Q: The target is an NYN domain-containing protein from Rhodobacterales.

Target sequence: MNKASQKGFGLRVADRTVLMIDGASTAAASRAVGWTLDFKKLRKVVQEQTHLVRARYFSLAASKIEDGEDGAERALKGLLDFLAYNGFVVDTRFVRPYDDGSGRTRLRGSMAVSIALKLVSDSPRIDHILLFTGDGSLAPAVEEAQRIGARVTVVGTMKGDNVSDGLRRQADFFVELDDLRDQIERERT

Starting minibinder sequence: MSERYKEMEKAIDRLLDAKTKEEFNKYKAEIREEFGHLGQIMLALVKEKYGKEMIEKGLFDFDD

Co-folded model of the target and the binder:
Amino acid sequence: MNKASQKGFGLRVADRTVLMIDGASTAAASRAVGWTLDFKKLRKVVQEQTHLVRARYFSLAASKIEDGEDGAERALKGLLDFLAYNGFVVDTRFVRPYDDGSGRTRLRGSMAVSIALKLVSDSPRIDHILLFTGDGSLAPAVEEAQRIGARVTVVGTMKGDNVSDGLRRQADFFVELDDLRDQIERERT
Amino acid sequence: MSERYKEMEKAIDRLLDAKTKEEFNKYKAEIREEFGHLGQIMLALVKEKYGKEMIEKGLFDFDD
């Protein structure tokens, strides 16, 4: 039986903690709650409360060359560069954007496999994984990380069905993103 | 170990690109054989994320 939702991150000073951010899922959650995360502030808040061993950000990126259609692609590239300069290990898969006429999701357009592999590979000697995602396909990898010895906290939002029930049930704790606003919201300039 | 994970990603990509049930089953078996327990976890992920789509394409059968 999964534990009830947890207030705050549940960080312990002595825990060795890994922060993992599913870029696409977290962006969707951010839209659903109506505010934008500051990932530098997030990393700092986590680092201040626990032994942060590693911070990972997982993103698809356009293998864009041809078009210069570009506002969203440029913004994403800027974000990934910013994250790399600010203490994140950025894992990127480059994909060719395309529309197959049906609007269906491409089979290879996901970071889920990459995230799952790191969940498993990081878990030895890690006490806690703080995982920003709503993707229920990760539940088997979360279970394996737990079997190896890590607690897993999933951070996401219930708004707009942005987190899978199966994922929440698998996690040791779930944290609602909207409850973190005061700590990690990006300030407007 | 970075190279082993890249090989896993390529193997999953081949599985998802399979055009026939025979190719799908072949690639699934190769993942199980080459990657062992890790392969099983990744195949469970594929089932959760893509299972409906694979069944609709006639590439079903995750019951190994």
């Amino acid at each position: 039986m999964n534990k009830a939702s947890q207030k705050g991150f549940g960080l312990r000073v002595a825990d060795r903690t890994v922060l993992m951010i599913d870029g696409a899922s977290t962006a969707a959650a951010s839209r659903a709650v109506g505010w934008t995360l500051d990932f530098k502030k997030l990393r700092k808040v986590v680092q201040e409360q626990t032994h942060l061993v590693r911070a990972r950000y997982f993103s698809l990126a356009a293998s864009k060359i041809e078009d210069g259609e570009d506002g969203a692609e440029r913004a994403l590239k800027g974000l990934l560069d910013f994250l790399a300069y600010n203490g994140f290990v950025v894992d990127t898969r480059f994909v060719r954007p395309y529309d197959d006429g049906s609007g269906r999701t491409r089979l290879r357009g996901s970071m889920a496999v990459s995230i799952a592999l790191k969940l498993v590979s990081d878990s030895p000697r890690i006490d806690h994984i703080l995982l920003f995602t709503g993707d229920g396909s990760l539940a088997p990898a979360v279970e394996e990380a737990q079997r190896i010895g890590a607690r897993v906290t999933v951070v996401g939002t219930m708004k707009g069905d942005n987190v899978s029930d199966g994922l929440r049930r698998q996690a040791d704790f779930f944290v609602e993103l909207d409850d973190l606003r005061d700590q990690i919201e990006r300030e407007r300039t | 170990m970075s190279e082993r994970y890249k090989e896993m990603e390529k193997a999953i990509d081949r599985l998802l690109d399979a055009k026939t049930k025979e190719e799908f089953n072949k690639y699934k078996a190769e993942i199980r054989e080459e990657f062992g327990h890790l392969g099983q976890i990744m195949l469970a992920l594929v089932k959760e994320k893509y299972g409906k789509e694979m069944i609709e394409k006639g590439l079903f059968d995750f019951d190994d």

A: All structures and outcomes here are computed rather than measured, with each replacement's effect inferred from a modelled interface.

Q: Do M42E and K49S reduce the binder's predicted affinity?

A: Yes, it falls sharply, and the complex can no longer be modelled reliably. The binder's Met42 originally lies against the target's Ala116 and Leu117, while its Lys49 meets the target's Ser110, Ala112 and Ser137 and forms a salt bridge with Asp135. Glutamate brings charge to a hydrophobic patch and serine cannot make that bridge, so either could be responsible.

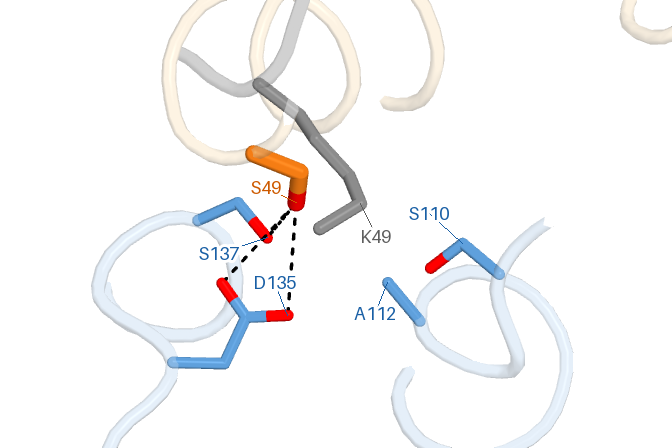
K49S is shown with the target's Ser110, Ala112, Asp135 and Ser137, with the old side chain gray, the new one orange and target residues blue. The close-ups each come from a single predicted structure, whose polar contacts are dashed; some don't hold up in repeat predictions, and the text doesn't count them.

Q: Is the E9M, D17E variant predicted to be better, worse or tied?

A: Worse than the starting design. Binder position 9 trades a hydrogen bond to the target's Ser114 for packing against Arg93 and Val113, and position 17 loses its salt bridge to the target's Arg108. The new packing apparently does not make up for the lost polar interactions.

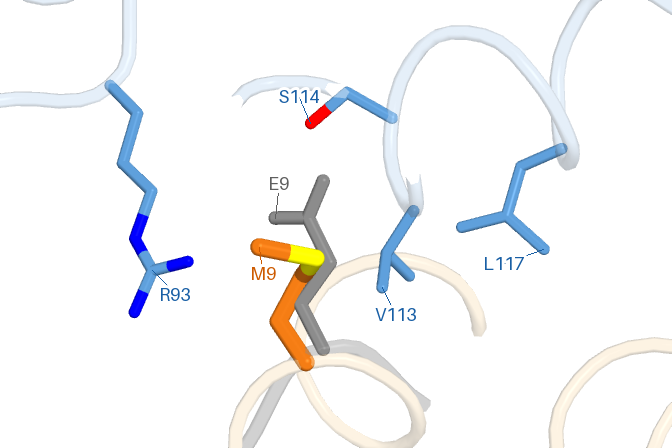
E9M is shown with the target's Arg93, Val113, Ser114 and Leu117.

Q: Should I expect M8K, Y50A and M54I to boost binding?

A: No, expect a steep decline, with no dependable binding arrangement. In the starting binder, Met8 rests on the target's Leu117, Tyr50 only grazes the target's Ser110, and Met54 makes no lasting contact. A charged lysine beside leucine is the natural suspect, though this trial does not isolate it.

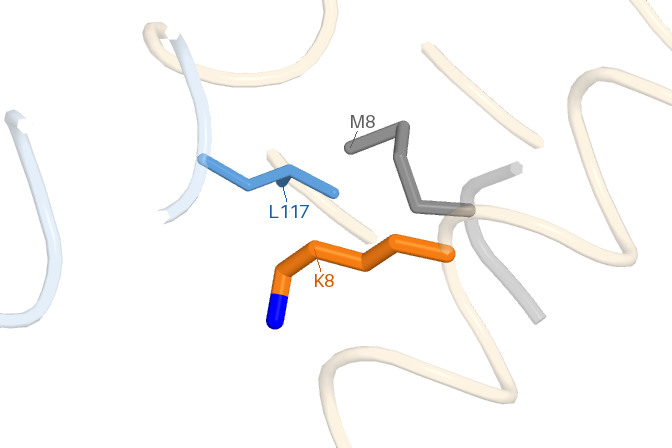
M8K is shown with the target's Leu117.

Q: Will E9K, D17S and E48D let the binder engage the target more strongly?

A: No, far less strongly in the prediction, which leaves its placement uncertain. The original side chains hydrogen-bond to the target's Ser114, pair with Arg108 and touch Ser137, respectively. Lysine may be repelled by the target's nearby Arg93, but the other replacements also remove charge or reach. The starting design remains the current lead.

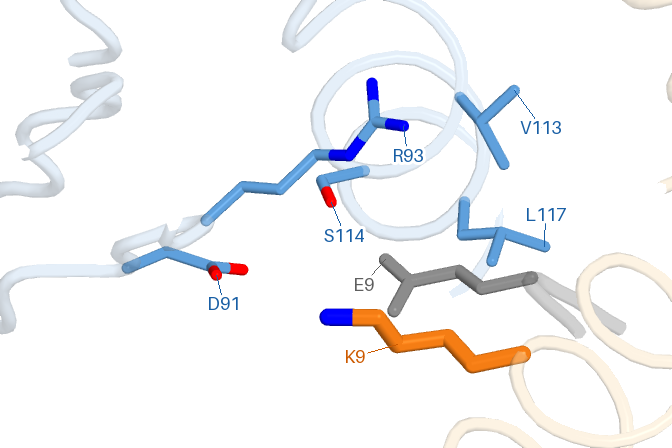
E9K is shown with the target's Asp91, Arg93, Val113, Ser114 and Leu117.

Q: With M8L and I41V, would you predict a stronger or weaker binder?

A: Stronger, and this becomes the current lead. The binder's Leu8 keeps methionine's contact with the target's Leu117. Its smaller Val41 still touches the target's Glu144 but gives up Pro140 and Ala141.

Elsewhere, the binder's Glu9 gains a salt bridge to the target's Arg93 and contact with Leu117, and its Met42 reaches the target's Val113. Its Leu38 and Leu45 lose the target's Leu117 and Val113, respectively. The helices may be settling into a better fit, though neither replacement can be credited alone.

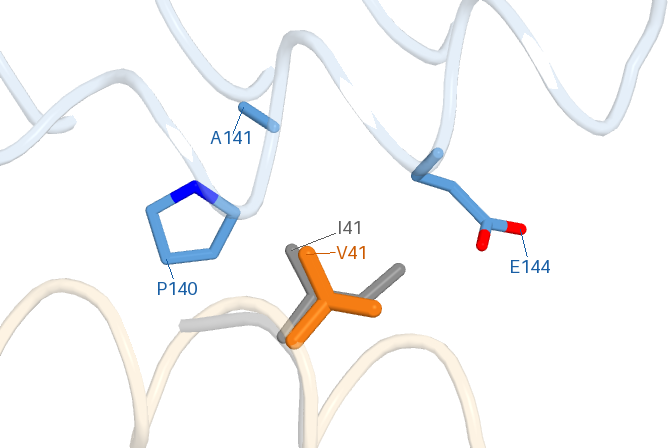
I41V is shown with the target's Pro140, Ala141 and Glu144.

Q: Is L45V expected to be affinity-enhancing or affinity-reducing?

A: It is expected to be enhancing, and it joins the current lead. The binder's Leu45 touches the target's Ser137, whereas valine nestles against Ala116 and Pro140. A compact hydrophobic side chain seems to fit these nonpolar neighbors better.

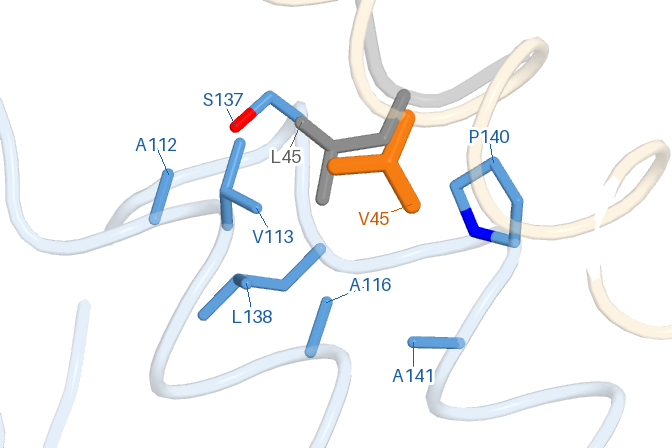
L45V is shown with target residues including Ala116, Ser137 and Pro140.

Q: Does K49G reduce predicted affinity?

A: Yes, it seems to decrease, so lysine stays. The binder's Lys49 lies along the target's Ala112 and Ser137 and pairs with Asp135, while glycine merely brushes Ser137. Losing both packing and charge probably explains this, and glycine may also loosen the helix.

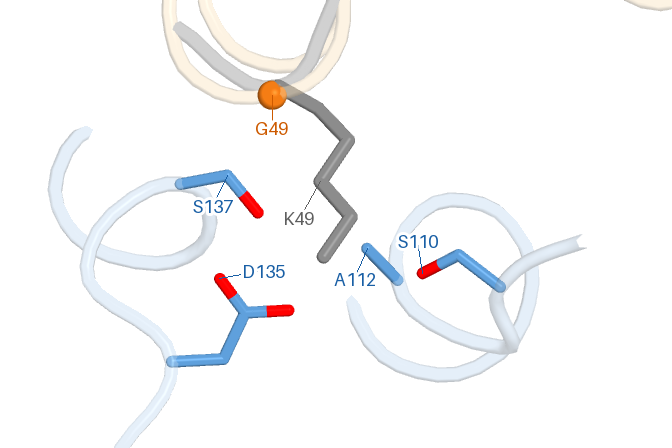
K49G is shown with the target's Ser110, Ala112, Asp135 and Ser137.

Q: How does the prediction rate V45N: better, worse or tied?

A: Much worse than the current lead. Asparagine keeps valine's contact with the target's Ala116 but loses Pro140. The two side chains are similar in size, so the likely problem is a polar amide in a nonpolar site.

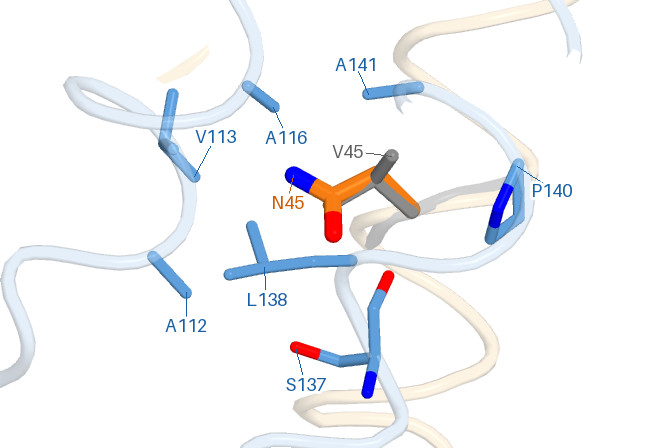
V45N is shown with target residues including Ala116 and Pro140.

Q: Should I expect a boost from E9D, I12A and K49R?

A: No, expect a large decline. The binder's Asp9 keeps the salt bridge to the target's Arg93 and the contact with Leu117, but loses the hydrogen bond to Ser114. Its Ala12 scarcely reaches the target's Val113, which isoleucine covers. Its Arg49 retains the target's Ser137 but loses Ala112 and the Asp135 bridge. Keeping a charge evidently does not guarantee the same interactions, though these losses cannot be weighed separately.

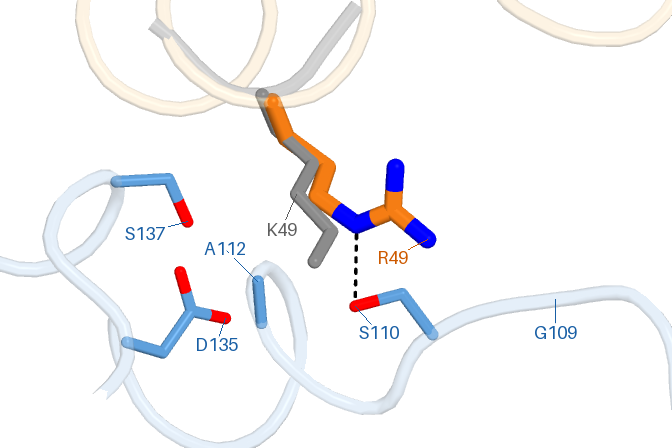
K49R is shown with target residues including Ala112, Asp135 and Ser137.

Q: Will E48L, F60M and F62P let the binder engage more strongly?

A: Yes, more strongly in the prediction, and all three enter the current lead. The binder's Leu48 touches the target's Ser137 and Pro140, just as glutamate does. Binder positions 60 and 62 sit in a loop, without persistent target contact before or after. Leucine may suit the proline ring better, but the contacts do not reveal which replacement helps.

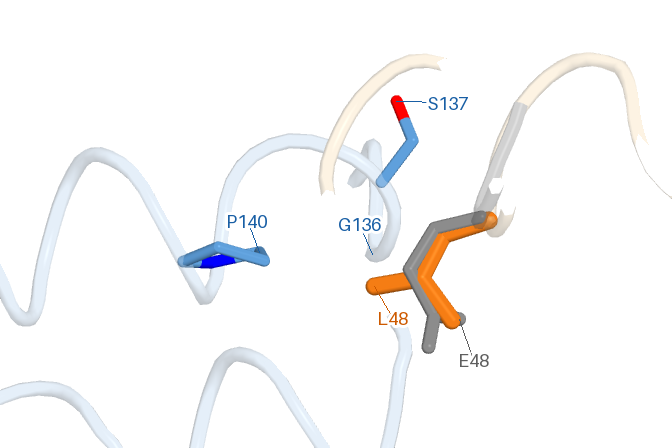
E48L is shown with the target's Gly136, Ser137 and Pro140.

Q: Would V41T, M42V and V45N give a stronger or weaker binder?

A: Far weaker, by prediction, with no trustworthy docked structure. In the current lead, the binder's Val41 meets the target's Glu144, its Met42 spans the target's Val113, Ala116 and Leu117, and its Val45 meets the target's Ala116 and Pro140. The replacements make this face of the third helix more polar and shorten its reach. V45N fares badly even alone, so the other two cannot be judged.

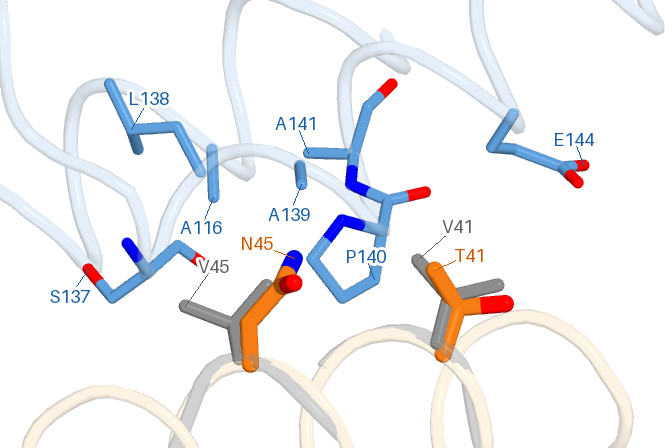
V41T and V45N are laid onto the earlier design's pose, with target residues including Ala116, Pro140 and Glu144.

Q: Are D17E, A44S and Y50F expected to enhance or reduce affinity?

A: They are expected to do neither, and are not kept. Binder position 17 now has no stable target contact with either side chain. Serine at 44 preserves alanine's contact with the target's Pro140. Phenylalanine at 50 rests on the target's Ser110, where tyrosine only skims Ser110 and Val113. These modest changes appear to be tolerated together.

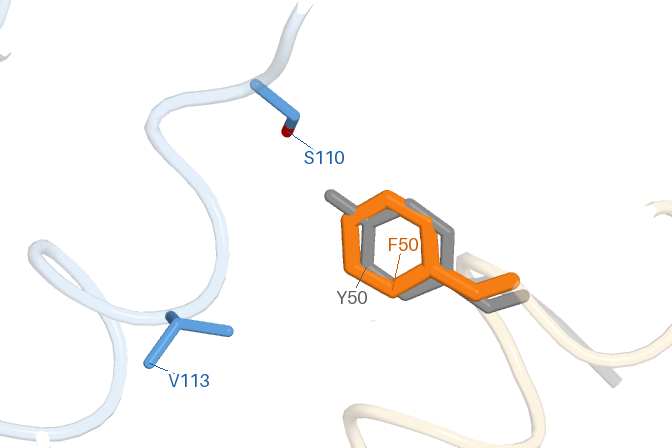
Y50F is shown with the target's Ser110 and Val113.

Q: Do L38F and K49N reduce predicted affinity?

A: Yes, it drops greatly. The binder's Phe38 touches the target's Val120, as leucine does. Its Asn49 keeps the target's Ala112 and Ser137 and adds hydrogen bonds to Ser110 and Ser137, but loses the Asp135 salt bridge. The binder's Glu9 also loses its bridge to the target's Arg93. The hydrogen bonds may be poor substitutes for those charge pairs, or the bulkier ring may disturb the fit.

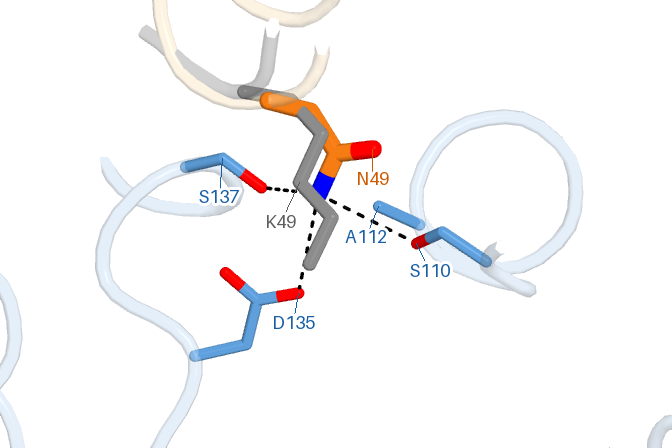
K49N is shown with the target's Ser110, Ala112, Asp135 and Ser137.

Q: Is the D17E, K28R, Q40E variant predicted to be better, worse or tied?

A: About tied, so the current lead stands. None of these binder positions, one in each helix, contacts the target consistently before or after, which probably explains the lack of effect.

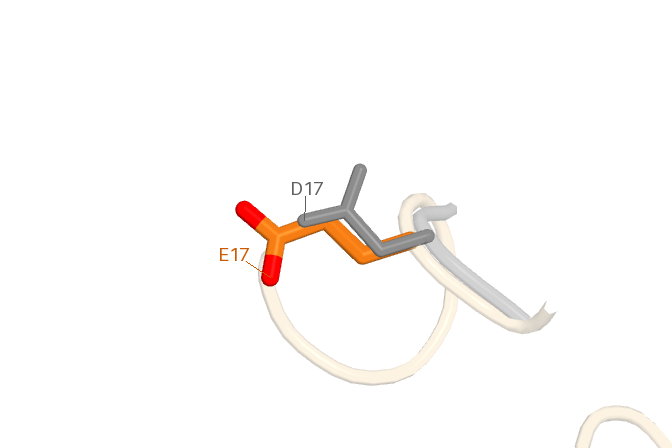
D17E is shown with no target residue close enough to be drawn.

Q: Should I expect D13E and Y50R to boost binding?

A: No, expect a decline. The binder's Asp13 forms a salt bridge with the target's Arg93 that the longer glutamate fails to keep. Arginine at 50 loses tyrosine's light touch on the target's Ser110 and Val113. The binder's Glu9 also loses its bridge to Arg93, and its His37 no longer packs against the target's Glu144. Leaving Arg93 without these partners is a plausible cause, though Y50R may contribute.

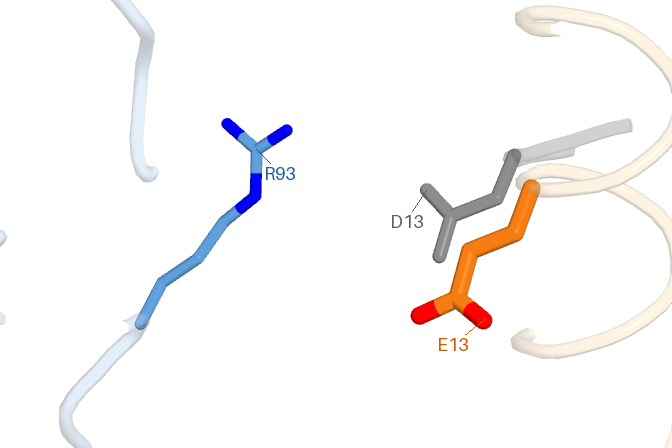
D13E is shown with the target's Arg93.

Q: Which design is best overall?

A: The one carrying M8L, I41V, L45V, E48L, F60M and F62P. It is predicted to bind far better than the starting design, with a confidently modelled interface.

Its sequence is: MSERYKELEKAIDRLLDAKTKEEFNKYKAEIREEFGHLGQVMLAVVKLKYGKEMIEKGLMDPDD

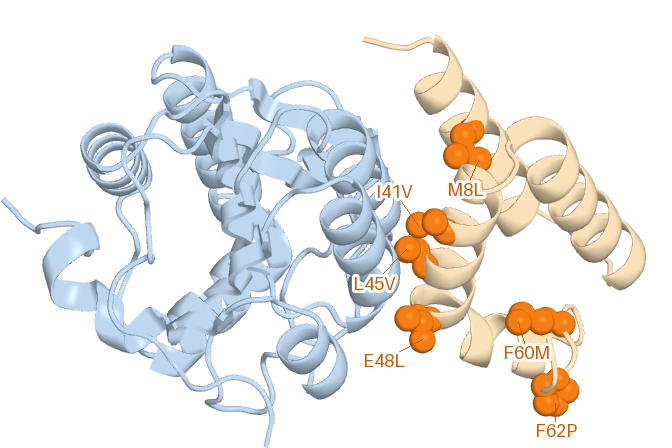
The final complex is shown with the target pale blue, the binder pale orange and the side chains that differ from the start as orange spheres.

Q: What does this target want from a binder?

A: The predictions favor a hydrophobic face built from the binder's first and third helices. Leu8, Ile12, Leu38 and Met42 cover the target's Val113, Ala116, Leu117 and Val120. The binder's compact Val45 fits against the target's Ala116 and Pro140, with binder residues Ala44 and Leu48 also meeting that proline and Val41 beside the target's Glu144.

Around this face, they favor polar side chains of the appropriate length: the binder's Glu9 for the target's Arg93 and Ser114, Asp13 for Arg93, His37 for Glu144, and Lys49 for Asp135.

They argue against asparagine at binder position 45 and against giving up Lys49. Less certainly, since the evidence comes from combined replacements, they also argue against placing charge at 8 or 42, shrinking Ile12, or altering Glu9 and Asp13, even to another acidic residue.